# Designing a minibinder against a Liquorilactobacillus bacteriocin immunity protein

Target, a bacteriocin immunity protein from Liquorilactobacillus (possibly one domain of it): MKWYSGGKERGDEAIKIIEELLVELKSNVDNEPLENILLSYKNEIMSKSYSIPLLFNRMNLEISKTIRNHGIKLSDVESKKLKELMNLSNIRYGY

Starting binder: GDEEIEREVREFARAFGLDEDEAVSQFREFKKGNPDVTVKDVKRELDMLKKTGDKELAVAFFANLGSSPEGLEELIKALQ

Predicted starting complex, target first:
């Protein structure tokens, strides 16, 4: 489990990972529904108008639902990056 | 505070046909790990969920909200 000092750092890391994912996902048109979801959440995170824990809760569910409902098959690289993104929600601020 | 948040969660659950007590219970667990979440944050998120009109997403949202890090691992396994 990683520890981050603030929500800005988690938001910035999430944006970076999403941008990398979008590059990788473009090679397969079947990934378009996932691309659309990730782009939407990137924009939401950039707006800085959301509570990161609540946003990540919704984002992780939408990612999982989109992959399942559209039968999306991810490469090893894409799967690893997506797991890194979703694991950002395991980070908690201190006591 | 927490009473106002719980009232908002109950009103949302009632409007969406969700179990009010369960929704509040899940949010209480989430709040223990995220003490800085405000009423304004909650209202904004519930408003977003209302706009989707997706009851299945709303149910999943509350179920996942109170889950431990192990609940997240189950979501990640689904990606494999």
């Amino acid at each position: 489990m990683k520890w981050y000092s603030g929500g800005k750092e988690r938001g910035d890391e999430a944006i970076k990972i999403i941008e990398e994912l979008l590059v990788e996902l473009k090679s397969n048109v079947d990934n378009e529904p996932l691309e659309n979801i990730l782009l939407s959440y990137k924009n939401e995170i950039m707006s800085k108008s959301y509570s990161i824990p609540l946003l990540f809760n919704r984002m992780n569910l939408e990612i999982s639902k989109t992959i399942r409902n559209h039968g999306i098959k991810l490469s090893d690289v894409e799967s690893k990056k997506l797991k890194e993104l979703m694991n950002l929600s395991n980070i908690r601020y201190g006591y | 505070g927490d009473e106002e948040i719980e009232r908002e969660v109950r009103e949302f659950a009632r409007a969406f046909g969700l179990d009010e007590d369960e929704a509040v219970s899940q949010f209480r667990e989430f709040k223990k790990g995220n003490p800085d979440v405000t009423v304004k944050d909650v209202k904004r998120e519930l408003d977003m969920l209302k706009k989707t009109g997706d009851k299945e997403l709303a149910v999943a949202f509350f179920a996942n909200l109170g889950s431990s890090p192990e609940g997240l691992e189950e979501l990640i396994k689904a990606l494999q």

All structures and binding outcomes here are computed predictions, with no measured affinities behind them.

## E56->D

What does shortening an acidic side chain in binder helix 4 do?

Prediction: Binding is essentially unchanged, so the parent sequence (the best design so far) stays until a variant outranks it. E56 only grazes target R68, and aspartate makes no lasting contact, so there is probably little to lose.

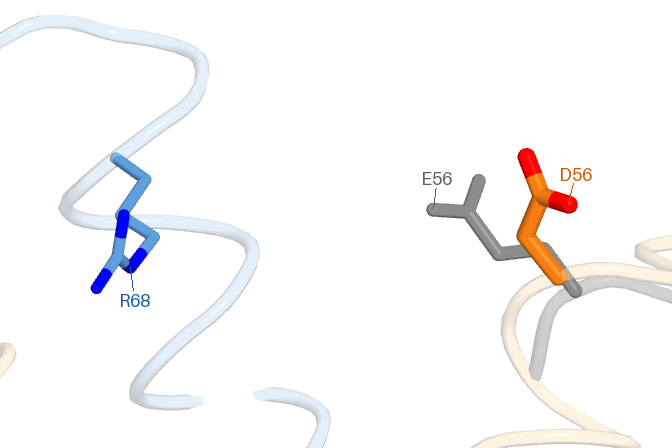
E56->D near target R68, with the old side chain gray, the new one orange and target residues blue. In every panel, a dashed line is a polar contact in that particular model; the text goes by what most predictions agree on, which may be fewer bonds.

## L65->F + L79->T

How does the binder fare with two helix 4 leucines replaced?

Prediction: The variant ranks far lower and cannot be placed reliably. In the parent sequence, L65 rests against target N57, and L79 against target I67 and L82. Phenylalanine may crowd its site, or threonine may be too small and polar; the pair cannot tell us which.

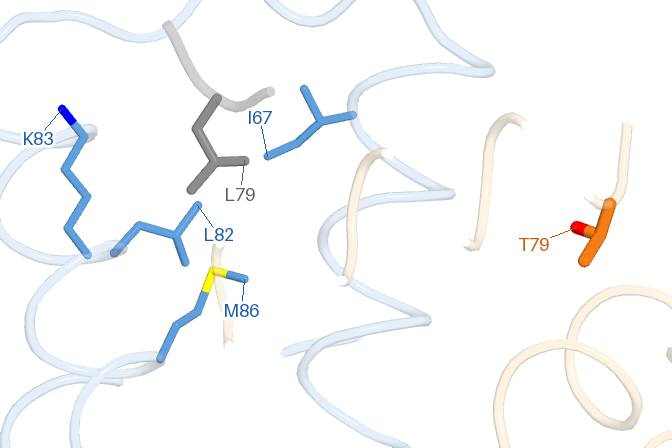
L79->T, overlaid on the parent pose, with target I67, L82, K83 and M86.

## E45->Q

What if this helix 3 glutamate becomes an amide?

Prediction: The swap is very harmful, leaving the binding geometry uncertain. E45 lies against target L54 and R58 and forms a salt bridge with the arginine. Glutamine has nearly the same shape without the charge, suggesting that the charge pair anchors the interface.

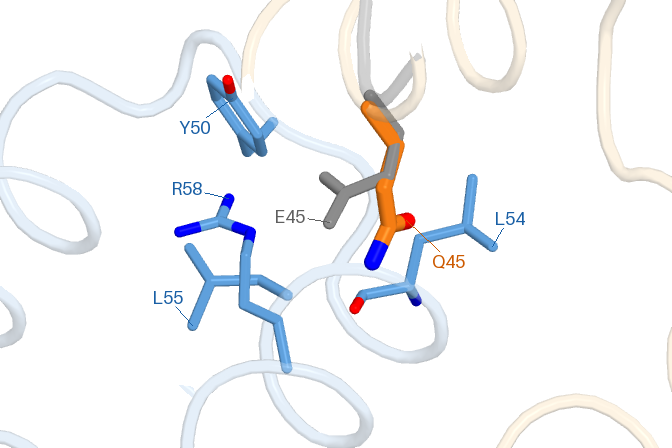
E45->Q, overlaid on the parent pose, with target Y50, L54, L55 and R58.

## L57->A

What follows from trimming a helix 4 leucine to alanine?

Prediction: Affinity is lower, and no dependable pose emerges. L57 only brushes target L61, which hardly explains the drop. It may also support the binder's own fold.

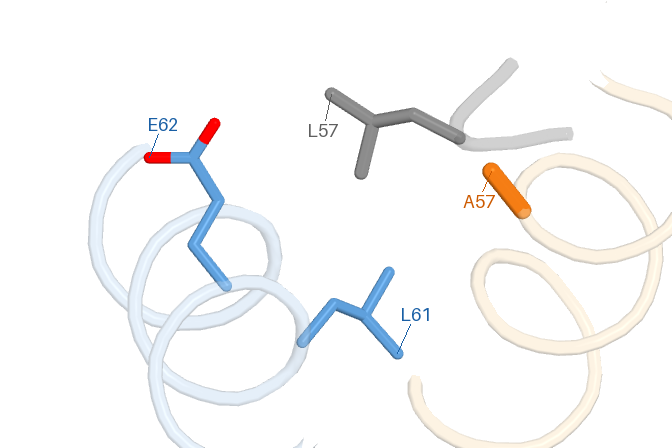
L57->A beside target L61 and E62.

## F30->M + D54->N

How do a methionine in binder helix 2 and an asparagine in a loop compare with the originals?

Prediction: Together they are harmless, and the parent sequence stays. F30 covers target P53 and L54, whereas methionine just reaches L54. N54 loses the aspartate's salt bridge to target K65. Binder E56 takes over that bridge, while binder L57 and F61 gain packing on target R58 and L54 respectively, which may compensate.

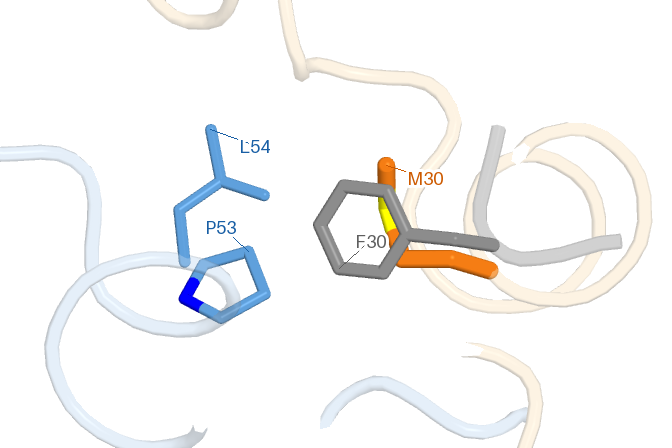
F30->M beside target P53 and L54.

## D41->S + L72->E

What happens with serine in helix 3 and glutamate in helix 4?

Prediction: The variant ranks about level and is not kept. D41's packing on target S51 fades to a light touch, and position 72 trades packing on target M86 for a hydrogen bond to target S89. Binder R44 also gains a salt bridge to target E44, so gains and losses may cancel.

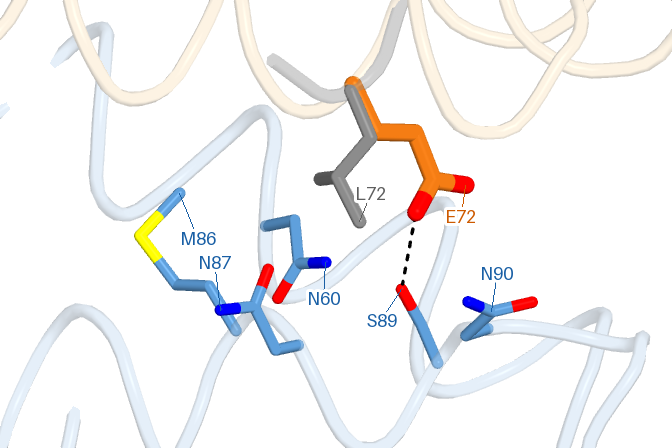
L72->E among target N60, M86, N87, S89 and N90.

## R44->H + T52->I

What comes of placing histidine and isoleucine in helix 3?

Prediction: Binding is greatly improved, and this variant becomes the parent sequence. R44 hydrogen-bonds to the backbone of target S49; histidine bonds to target E44 instead, while still leaning on target Y50. T52 has no stable contact, but isoleucine packs against target R58 and E62, whose side chains offer nonpolar stems beneath their charged tips. Binder F61 and L65 also settle onto target L54. Either swap, or both, could account for the gain.

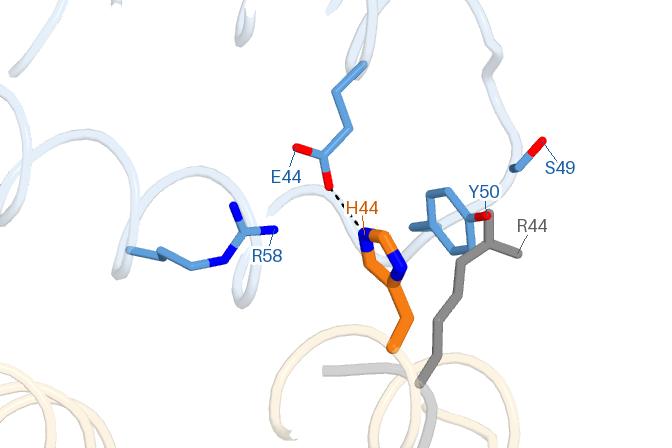
R44->H with target E44, S49, Y50 and R58.

## F61->L

What is the effect of leucine in place of this helix 4 ring?

Prediction: The variant is a much poorer binder, with no well-defined pose. F61 packs against target L54, N57 and R58 and makes a backbone hydrogen bond to N57. Leucine is also hydrophobic, so the ring's size and flat face probably matter.

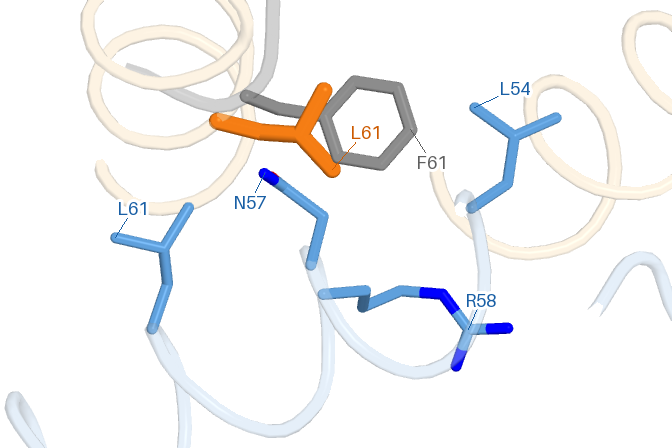
F61->L with target L54, N57, R58 and L61.

## F61->E + E73->S

How do glutamate and serine behave at these helix 4 positions?

Prediction: Affinity is far lower, and the placement is unreliable. E73 has no regular target partner, so suspicion falls on losing F61's packing, though the swaps are not separated. Glutamate could in principle pair with target R58, but offers no broad nonpolar face.

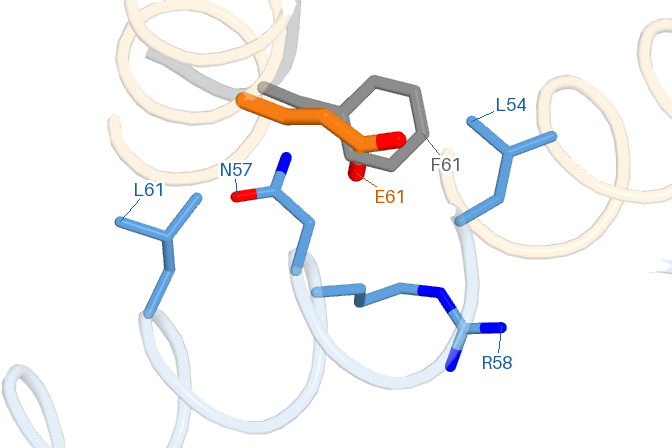
F61->E with target L54, N57, R58 and L61.

## L75->Q

What does a polar side chain do at this later position in helix 4?

Prediction: The swap is helpful and joins the parent sequence. L75 packs against target N60, S64 and M86, while glutamine only skims target N60, L61 and S64. The contacts do not explain the gain, although an amide may suit these partly polar surroundings.

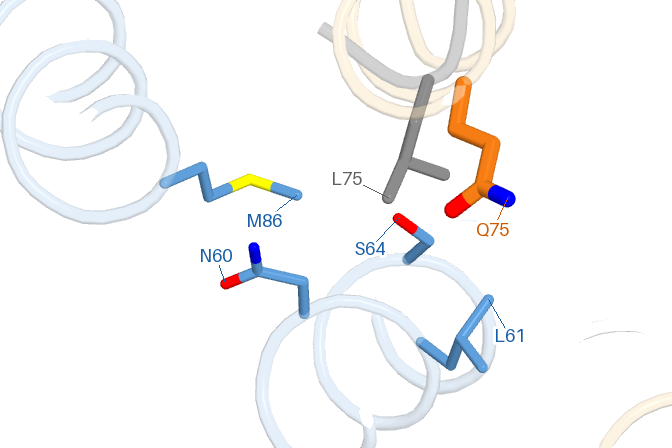
L75->Q with target N60, L61, S64 and M86.

## H44->Y + A60->R

What results from larger side chains in helices 3 and 4?

Prediction: Binding is about the same, so neither swap is kept. Tyrosine preserves the hydrogen bond to target E44 and packs there rather than on target Y50. Arginine rests on target L61, as alanine does. Retaining these interactions may explain the tolerance.

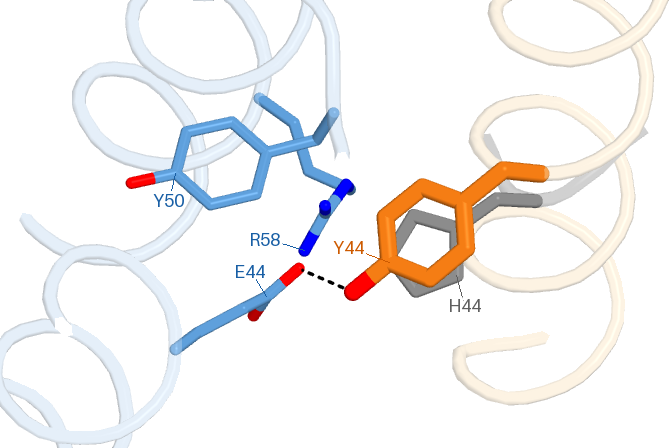
H44->Y with target E44, Y50 and R58.

## V37->N

What if a binder loop valine becomes asparagine?

Prediction: The variant ranks far below the parent sequence. V37 lightly touches target S51 and L54, and asparagine adds a hydrogen bond to S51. However, binder D41 loses its bond to that serine's backbone, binder H44 leaves target Y50, and binder N64 loses its bond to target N57. One new bond seems to disturb several existing contacts.

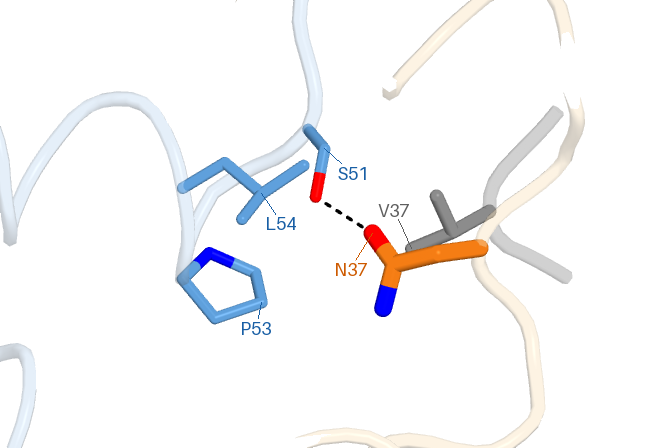
V37->N with target S51, P53 and L54.

## E70->Q + I76->V

How do two conservative swaps in helix 4 fare?

Prediction: They are harmless but bring no gain, and are set aside. Position 70 has no persistent contact either way, and valine meets target K83 and M86 just as isoleucine does. Binder P69 and L79 lose packing on target N90 and I67 respectively, apparently at little cost.

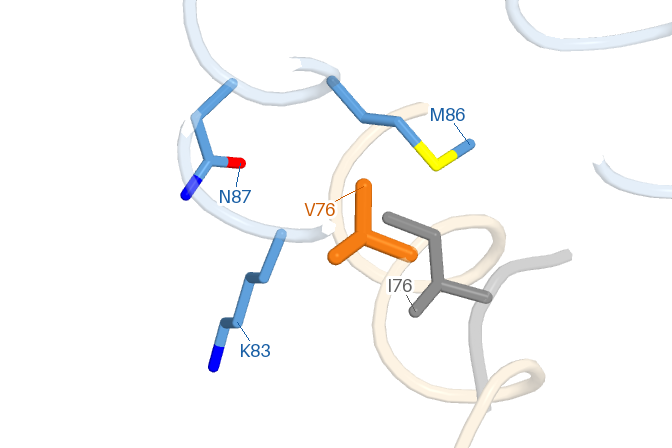
I76->V with target K83, M86 and N87.

## K32->W + H44->L

What do hydrophobic replacements in helices 2 and 3 do?

Prediction: Binding is sharply reduced. Position 32 stays out of steady contact. Leucine cannot make histidine's hydrogen bond to target E44, leaves target Y50 and only grazes target S49. Binder I52 also loses target R58 and E62. Since arginine, histidine and tyrosine can all donate hydrogen bonds, losing that ability at position 44 is a plausible cause, though W32 may contribute.

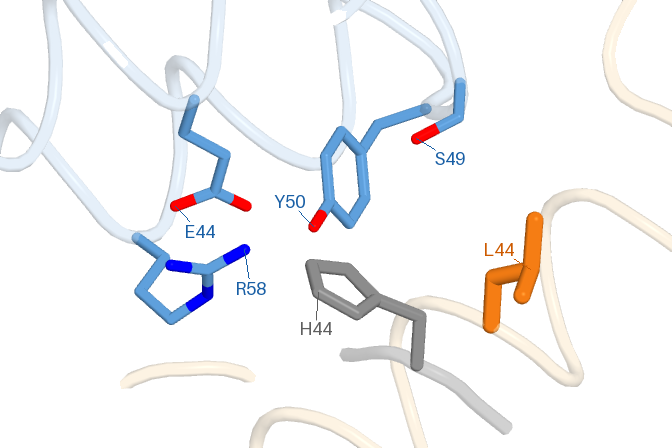
H44->L with target E44, S49, Y50 and R58.

## L49->Y + L57->F

What happens when leucines in helices 3 and 4 become aromatic?

Prediction: This is a far poorer binder, despite new contacts. L49 scarcely meets target R58, whereas tyrosine bonds to its backbone and packs on target R58 and L61. F57 extends leucine's contact with target L61 to E62 and K65. Meanwhile, binder I52 loses target R58 and E62, and binder D41 loses its bond to target S51. The rings may displace more useful packing.

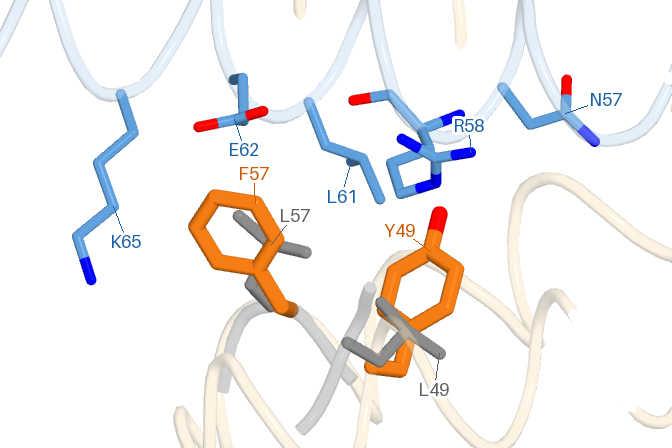
L49->Y + L57->F with target N57, R58, L61, E62 and K65.

## N34->T + F61->R

How does the binder respond to threonine in a loop and arginine in helix 4?

Prediction: The pair is very harmful, and the pose is unresolved. In the parent sequence, N34 touches target P53, and F61 lies against target N57 and R58. Arginine would remove the ring and bring positive charge near R58, a likely problem, though T34 cannot be cleared.

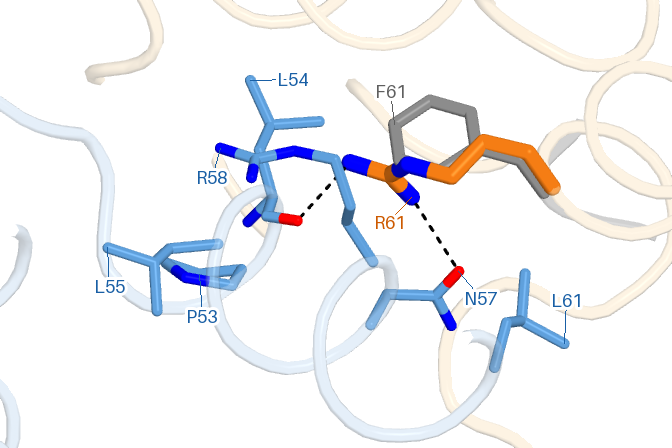
F61->R with target P53, L54, L55, N57, R58 and L61.

## F61->Y + S68->I

What do tyrosine and isoleucine do at these helix 4 positions?

Prediction: Affinity is higher, and both swaps are carried forward. Tyrosine keeps F61's backbone hydrogen bond to target N57 and its packing on target N57 and R58, and also reaches target L61. S68 has no settled contact, while isoleucine packs on target N57. Both add contact surface, so neither alone can take the credit.

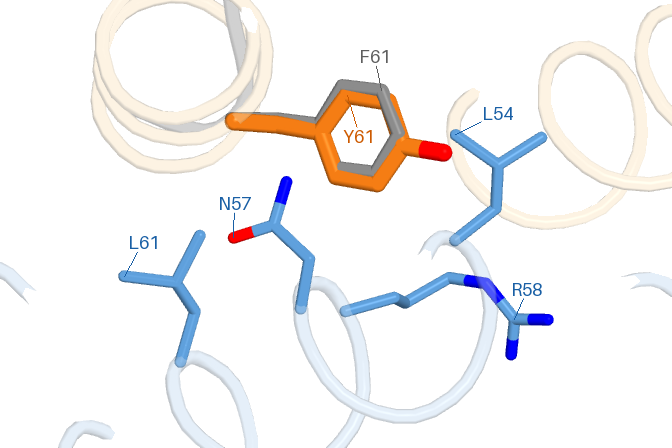
F61->Y with target L54, N57, R58 and L61.

## The final design

The best design carries R44->H + T52->I + F61->Y + S68->I + L75->Q. It ranks far higher than the start and has a confidently predicted interface.

Final binder: GDEEIEREVREFARAFGLDEDEAVSQFREFKKGNPDVTVKDVKHELDMLKKIGDKELAVAYFANLGSIPEGLEEQIKALQ

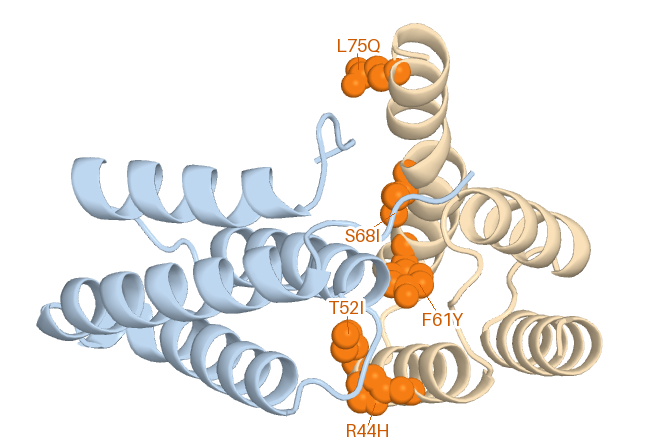
The final complex, with the target pale blue, the binder pale orange and side chains that differ from the start as orange spheres.

## What this target wants

The predictions favor a binder that covers the target's helical surface around L54, N57, R58 and L61. The clearest preferences are an aromatic ring at binder position 61 and a negative charge at binder 45, paired with target R58.

They also favor a hydrogen-bond donor at binder 44, facing target E44, and isoleucines at binder 52 (against target R58 and E62) and 68 (against target N57), though each was changed only alongside another swap. Glutamine is preferred to leucine at binder 75. Binder V37 and L57 appear worth keeping, while binder F30, D54 and I76 look more adaptable.

The predictions argue against neutralizing binder E45, removing the ring at 61, shrinking L57 to alanine, or placing aromatics at both 49 and 57. They also disfavor new contacts that come at the expense of established ones, as with asparagine at binder 37.